# A nanobody against a DUF4314 domain-containing protein from Ruminococcus

An aspartate in a surface loop, the second of two in a row, stood out at this site: it met both an arginine and a tyrosine of the starting nanobody. The target was a DUF4314 domain-containing protein from Ruminococcus, possibly a single domain of it. All structures and effects on binding described here were computed rather than measured, and may be mistaken.

Target sequence: MRIPSRNEVESYRSRYPAGTRICCDCMSDDPRPVPPGTTGTVMGVDDMCSIMVSWDNGQGLSLVPGVDSFHVISQEESQSEAHDMGMQL

Starting nanobody: QVQLVESGGGSVQAGGSLRLSCAASGSISSFAVMAWFRQAPGKGREGVAVIASGTYYADAVKGRFTISQDNAKNTLYLQMNSLKPEDTAMYYCAARKYYRFGYGLLDPSYYSYWGQGTQVTVSS

The two are predicted to dock like this:
């Protein structure tokens, strides 16, 4: 069992505060992954350094730093994605 | 490439005890979560017990079953006491390498590594 240090957990909490908009780029080693390109909102980071996300597609799987690929959504990227979804709806 | 192999199954009368073992070909300390599942004929695979930072049990087995691991022996155990006929099933060892929030711990979809199973039969 690997348990992250307090410093490690606090580092992730500082980088990914609740409300952060985030995009999943690749969720590897998972039988039902969040698809690449899915966006969501960070709900917090737990004591296992799991980044808890409410995904816009309705999934609730966390991101695992160092395993999953993801990025924080820029203001421009977020506005572009909302516009593209609106046009396609 | 870690493989999981269960042993210790068999036939026992109701009220009896068995201890299941799950040997790993690689280090079990590399897994964030390990668990036991069971599947009776014609039924879905159901969670029995989980070990991670703590332990968790299905209601049907609380107080009768105990999950434990021994990293020096590289083995996961399930001690099964006060066995009942309804405990009859194929028992599977399961593991997940990385902790991920969002699955139920007794949800088989959470686990990526599986053994082939060991049969437990409890006669009345």
């Amino acid at each position: 069992m690997r348990i992250p240090s307090r410093n490690e957990v606090e580092s992730y909490r500082s980088r990914y505060p609740a409300g952060t908009r985030i995009c999943c780029d690749c969720m590897s080693d998972d039988p039902r992954p969040v698809p690449p390109g899915t966006t969501g909102t960070v709900m917090g980071v737990d004591d296992m350094c799991s980044i808890m996300v409410s995904w816009d597609n309705g999934q609730g799987l966390s991101l695992v730093p160092g395993v999953d690929s993801f990025h924080v959504i820029s203001q421009e990227e977020s506005q572009s994605e909302a516009h593209d979804m609106g046009m396609q709806l | 490439q870690v493989q999981l192999v269960e042993s210790g199954g068999g036939s026992v009368q109701a009220g009896g005890s068995l201890r299941l073992s799950c040997a790993a070909s690689g280090s079990i300390s590399s897994f964030a979560v390990m668990a036991w599942f069971r599947q009776a004929p014609g039924k879905g695979r159901e969670g029995v017990a989980v070990i991670a930072s703590g332990t968790y049990y299905a209601d049907a087995v609380k107080g009768r079953f105990t999950i434990s691991q021994d990293n020096a022996k590289n083995t996961l155990y399930l001690q099964m006491n006060s066995l009942k006929p309804e405990d009859t099933a194929m028992y599977y060892c399961a593991a997940r390498k990385y902790y991920r929030f969002g699955y139920g711990l007794l949800d088989p979809s959470y686990y990526s590594y599986w053994g082939q199973g060991t049969q437990v039969t409890v006669s009345s």

Numbering runs sequentially along each chain, without an antibody scheme. That aspartate, target D30, formed salt bridges with binder R96 and R100 and a hydrogen bond with binder Y103. These all lay in CDR3, as did Y98, Y99 and F101, which reached other parts of the site. In CDR1, binder S29 made a backbone hydrogen bond with target M1. Every edit below was to the binder, and the starting design was the first running best.

## Y99I

Y99I, in CDR3, was predicted to be deleterious. The tyrosine had rested against target M48 and S50, and with isoleucine the complex could not be modelled reliably. A short, branched side chain probably could not replace the broad ring.

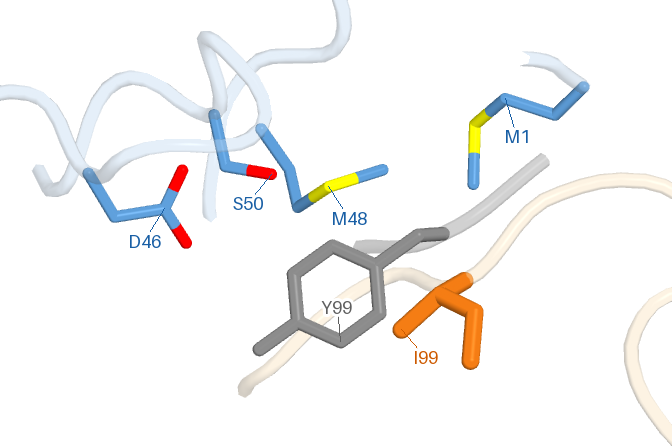
Y99I near target M1, D46, M48 and S50, with the old side chain gray, the new one orange and target residues blue. Throughout, dashed lines are the polar contacts of just the one model drawn; some don't hold up in repeat predictions, and the text doesn't count them.

## Y99F and R100G

Combining Y99F with R100G was also predicted to be deleterious, and no dependable binding arrangement emerged. Phenylalanine dropped only a hydroxyl. Glycine removed an arginine side chain that had lain against target M27, L61, S62 and V64 and paired with D30 and D68. That was the larger chemical loss, although the effects were not separated.

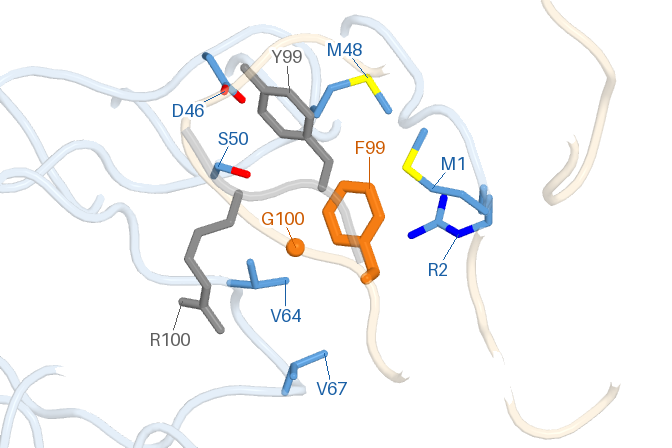
R100G and Y99F near target M48, S50, V64 and V67.

## I51Y and R100N

The predicted effect of I51Y with R100N was deleterious. I51, in CDR2, had no consistent target contact, while asparagine at 100 lacked the reach and charge to pair with the target's aspartates. The placement of the nanobody became uncertain, and either edit could have contributed.

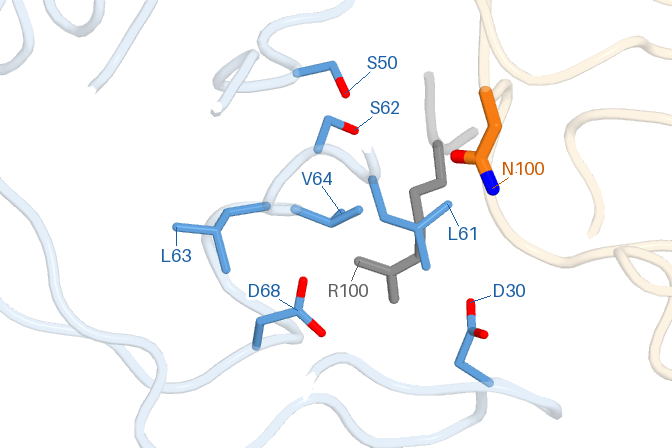
R100N laid onto the earlier design's pose, near target D30, S62, V64 and D68.

## V33A and S109D

V33A with S109D was predicted to be beneficial. Position 33, in CDR1, made no lasting target contact in either form. In CDR3, S109 had only grazed target P31 and R32, whereas aspartate lay against R32 and formed a salt bridge with it. Binder Y98 also gained contact with target D29. The new charge pair was a plausible cause, though an indirect effect of A33 remained possible. Both edits entered the running best.

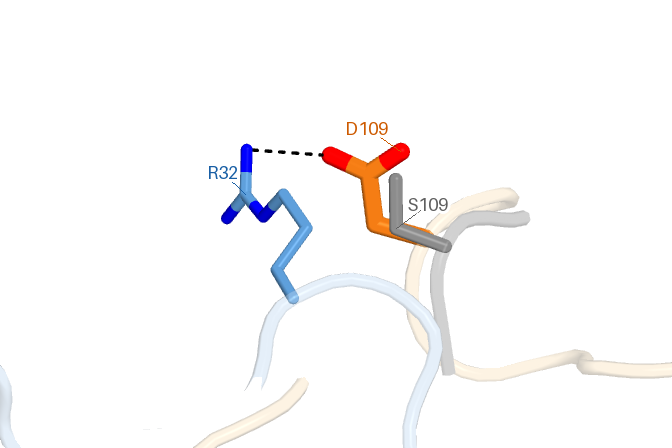
S109D beside target R32.

## S112G

S112G, late in CDR3, came out neutral in the prediction. Serine and glycine each just brushed target P31, and binder Y98 lost its contact with target D29. The serine apparently contributed little at this stage, and the running best stayed unchanged.

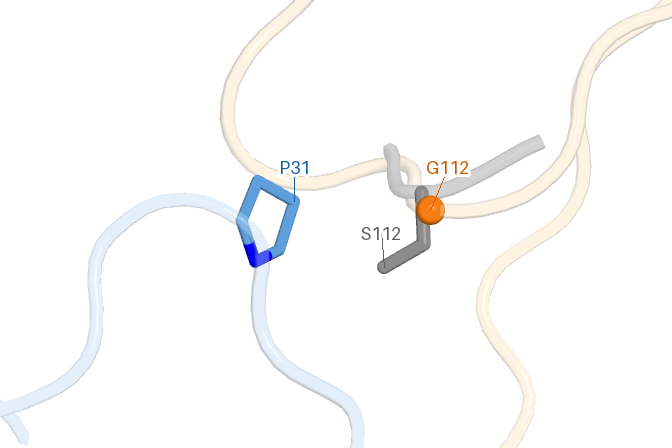
S112G beside target P31.

## R96K and Y103R

Together, R96K and Y103R were predicted to be beneficial. R96 had paired with target D30, but lysine turned to D29, making a salt bridge and a hydrogen bond to its backbone. R103 replaced the tyrosine's hydrogen bond to D30 with a salt bridge, kept the contact with L61 and bonded to the backbone of target R32, despite the nearby like charge.

Binder S112 gained a hydrogen bond to D29, while R100 gave up its D30 salt bridge and D109 lost its packing against R32. Each of the two adjacent aspartates now had its own positive partner, which may explain the gain. Both edits were carried forward.

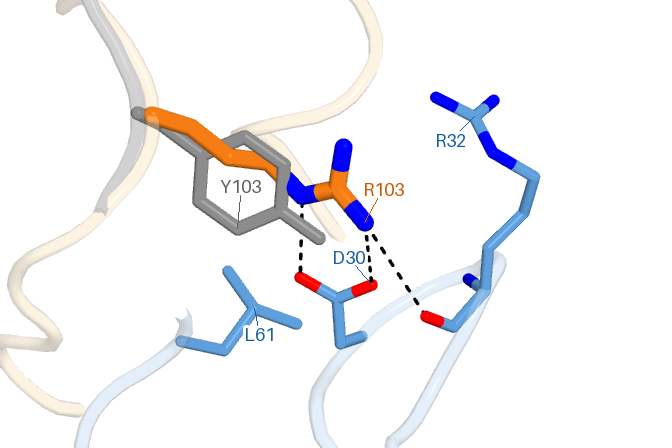
Y103R with target D30, R32 and L61.

## Y99T

Y99T was predicted to be deleterious. In the running best, Y99 hydrogen-bonded to target D46 as well as covering M48 and S50; threonine only skimmed M1 and V64. Binder R100 regained D30 but left V64, and the bond between binder S29 and target M1 disappeared. A hydroxyl on so short a side chain seemed no substitute for tyrosine.

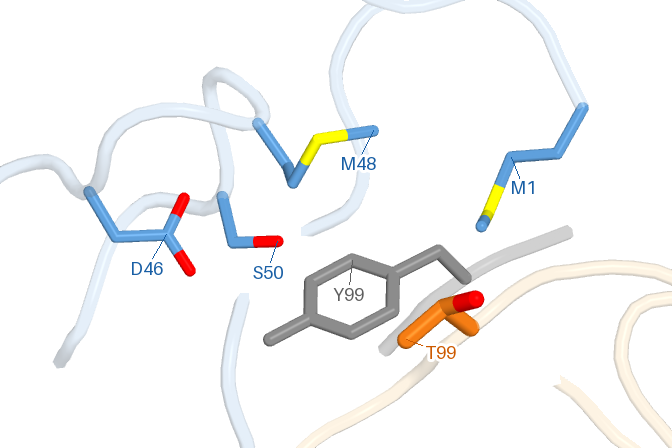
Y99T near target M1, D46, M48 and S50.

## R100N

On its own, R100N was predicted to be strongly deleterious. Arginine's salt bridge with target D68, its hydrogen bond to the S62 backbone and its packing against M27, L61, S62 and V64 gave way to faint contacts. This single edit suggested that the position needed both a long side chain and a positive tip.

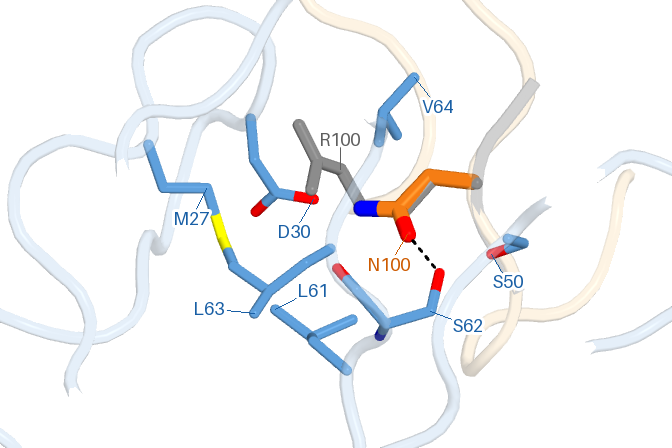
R100N among target M27, D30, L61, S62 and V64.

## A32I and R103E

A strongly deleterious effect was predicted for A32I with R103E. In CDR1, the larger I32 settled against target M1, but binder S29 lost its backbone bond to that residue. E103 still touched target L61, yet put a negative charge beside D30 and lost the bond to the R32 backbone. Repulsion was a likely cause, though not isolated, and new hydrogen bonds from binder K97 and S112 did not compensate.

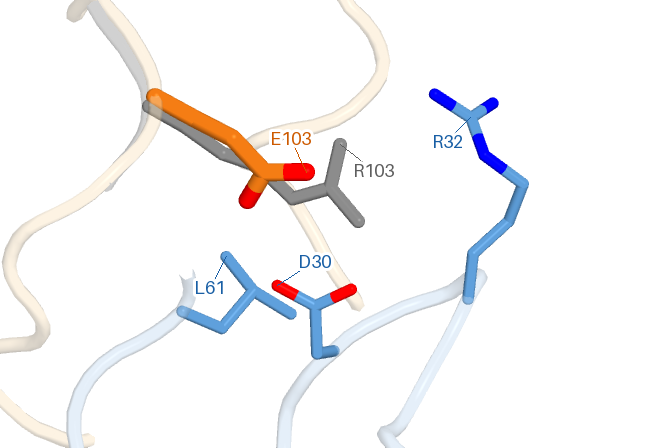
R103E with target D30, R32 and L61.

## F101H and R103S

F101H paired with R103S was predicted to be strongly deleterious. Histidine kept phenylalanine's contact with target M52 and added a hydrogen bond to D46. Serine at 103 made no stable target contact, giving up D30, R32 and L61. That loss offered the readier explanation, leaving the histidine's own effect unknown.

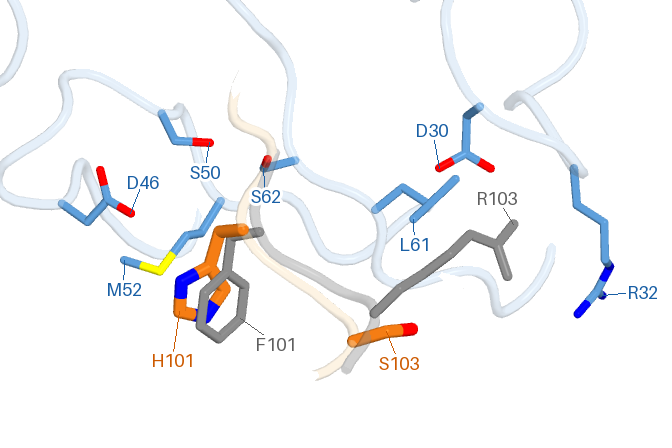
F101H and R103S with target D30, R32, D46, M52 and L61.

## R100H and F101L

For R100H with F101L, the prediction was strongly deleterious, with no trustworthy model of the complex. Histidine, shorter and mostly uncharged, was poorly suited to arginine's salt bridge with target D68. Leucine removed the ring that had rested on M52. The damage matched the other replacements of R100, but this design could not apportion it.

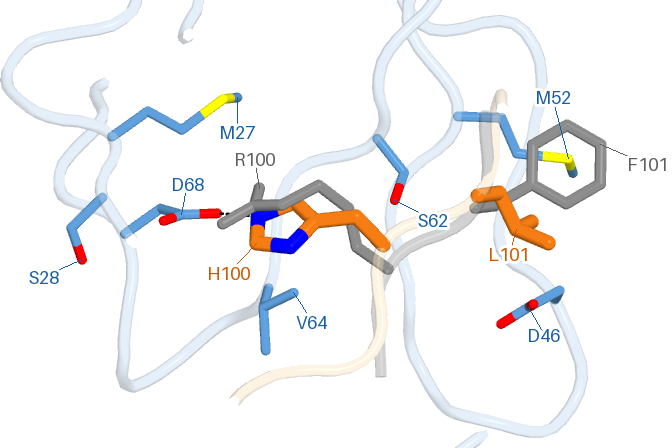
R100H and F101L near target M52, S62, V64 and D68.

## Y98A and Y99F

Y98A and Y99F together were predicted to be strongly deleterious. Y98 had leaned on target V67, which alanine scarcely reached. F99 kept the contacts with M48 and S50 but had no hydroxyl for D46, and binder R103 lost its bond to the target R32 backbone. The missing ring at 98, the missing hydroxyl at 99, or both could have been responsible.

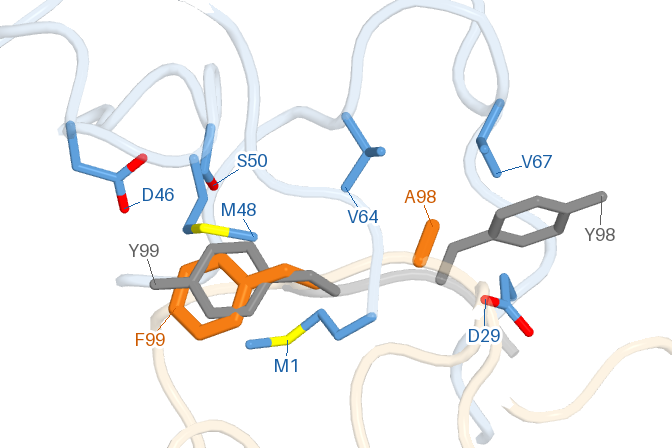
Y99F and Y98A near target D46, M48, S50 and V67.

## S112V

S112V was predicted to be beneficial and joined the running best. Serine had hydrogen-bonded to target D29, and valine packed against it instead. Since glycine had earlier changed little here, added bulk appeared more useful than a hydroxyl, perhaps because binder K96 already supplied D29 with a polar partner.

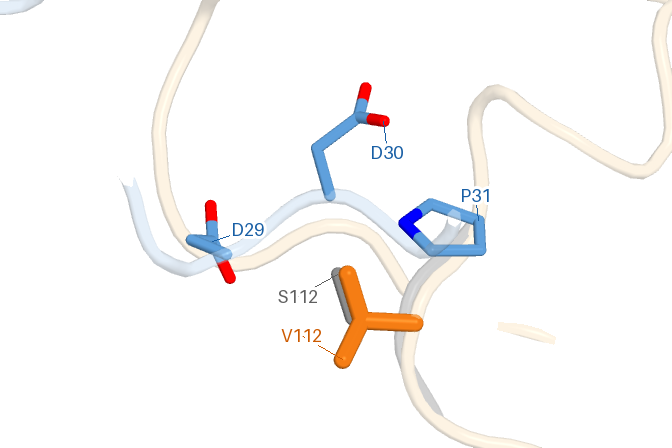
S112V with target D29, D30 and P31.

## R103S

Taken alone, R103S was predicted to be strongly deleterious. The salt bridge with target D30 and the bond to the R32 backbone vanished, leaving a marginal contact with L61. Binder K96 also lost its salt bridge with target D29, suggesting that R103 helped organize the contacts along this loop. The edit could have accounted for the earlier result with F101H.

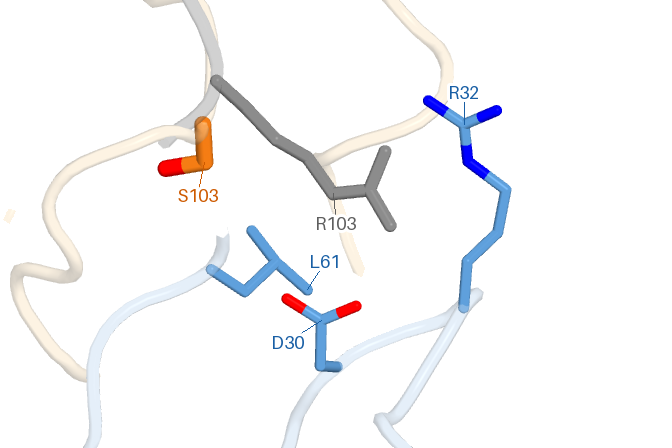
R103S with target D30, R32 and L61.

## A52D and F101L

A52D with F101L was predicted to be neutral and was not carried forward. In CDR2, A52 had grazed target M1, and aspartate made no regular contact. L101 preserved the backbone hydrogen bonds with target S62 and lay against D46 and S50 as well as M52. An aromatic ring therefore seemed dispensable here, pointing to R100H as the likelier problem in the earlier pairing.

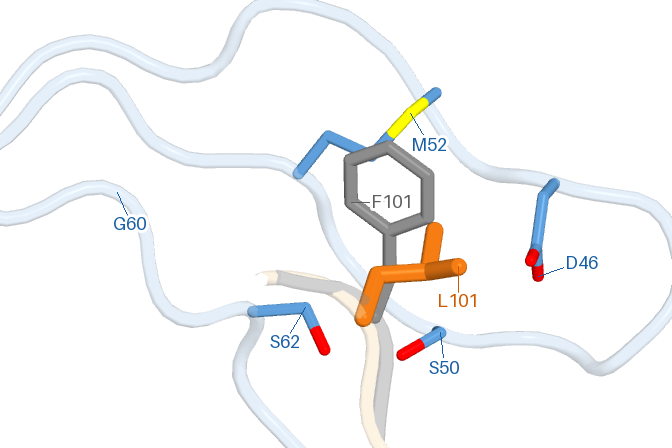
F101L with target D46, S50, M52 and S62.

## D109L

The prediction for D109L was beneficial, and it became part of the running best. Aspartate's salt bridge with target R32 gave way to leucine packing against the same residue. Arginine offers a sizeable surface along its side chain, and covering it may have been worth more than an exposed charge pair competing with water.

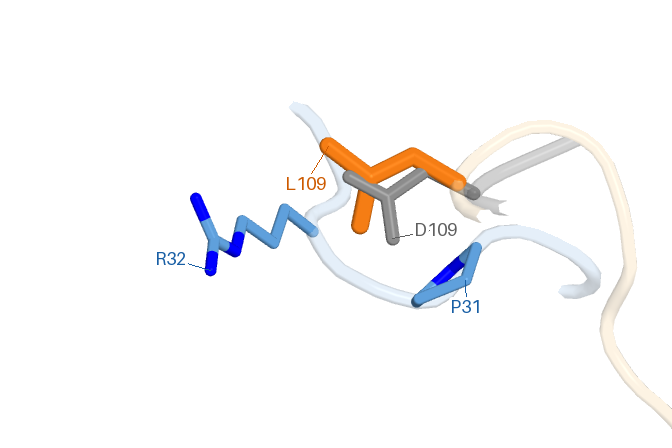
D109L beside target P31 and R32.

## Y98S and R100Q

Y98S combined with R100Q was predicted to be strongly deleterious, and the nanobody could not be placed with confidence. Serine removed the ring that had touched target D29 and V67. Glutamine kept some of arginine's length but none of its charge for D68. The result agreed with earlier edits at both positions without distinguishing them.

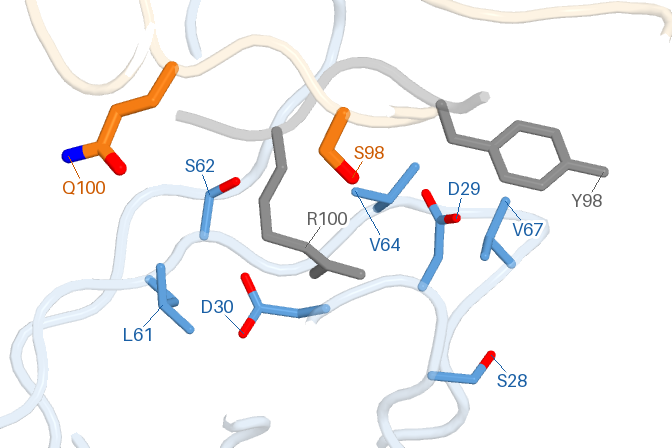
R100Q and Y98S laid onto the earlier design's pose, near target D29, L61, S62, V64 and V67.

## Y99L and Y111G

Y99L with Y111G gave a strongly deleterious prediction. Leucine lost the tyrosine's hydrogen bond to target D46 and its contact with M48, only brushing S50 and V64. Position 111, in CDR3, was peripheral in both forms. Binder K96 lost its bonds to target D29, which binder K97 and Y98 engaged instead. The loss at 99 fitted earlier designs, but glycine might also have loosened CDR3.

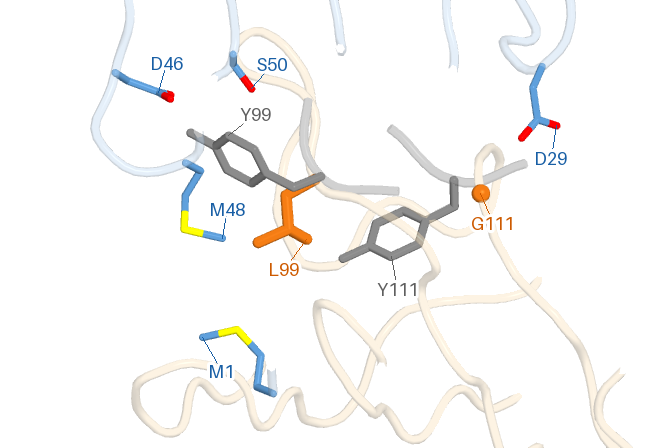
Y99L and Y111G near target D29, D46, M48 and S50.

## The final design

The best design overall carried V33A, R96K, Y103R, S109L and S112V. It was predicted to bind far better than the start, with a confidently modelled interface.

Final nanobody: QVQLVESGGGSVQAGGSLRLSCAASGSISSFAAMAWFRQAPGKGREGVAVIASGTYYADAVKGRFTISQDNAKNTLYLQMNSLKPEDTAMYYCAAKKYYRFGRGLLDPLYYVYWGQGTQVTVSS

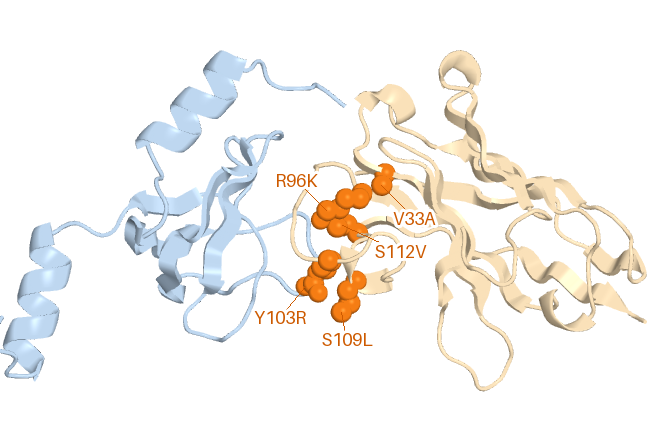
The final complex, with the target pale blue, the binder pale orange and side chains that differ from the start as orange spheres.

## What the target wanted from a binder

The predictions favored an interface carried by CDR3, with long, positive side chains facing the target's aspartates: K96 at D29, R100 at D68 and R103 at D30. Single edits supported both arginines, whereas K96 was only tested alongside R103.

They also favored tyrosine at binder position 99, with its ring against target M48 and S50 and its hydroxyl at D46. Binder Y98, against target D29 and V67, looked worth keeping, though it was never changed alone. Position 101 appeared to accept phenylalanine or leucine against target M52, with its backbone bonded to S62. At the edges, nonpolar packing was preferred, from binder L109 on target R32 and binder V112 on target D29 and D30.

The edits to avoid, by these predictions, were replacing R100 with anything shorter or uncharged, putting a small or acidic residue at 103, and removing the ring at 99.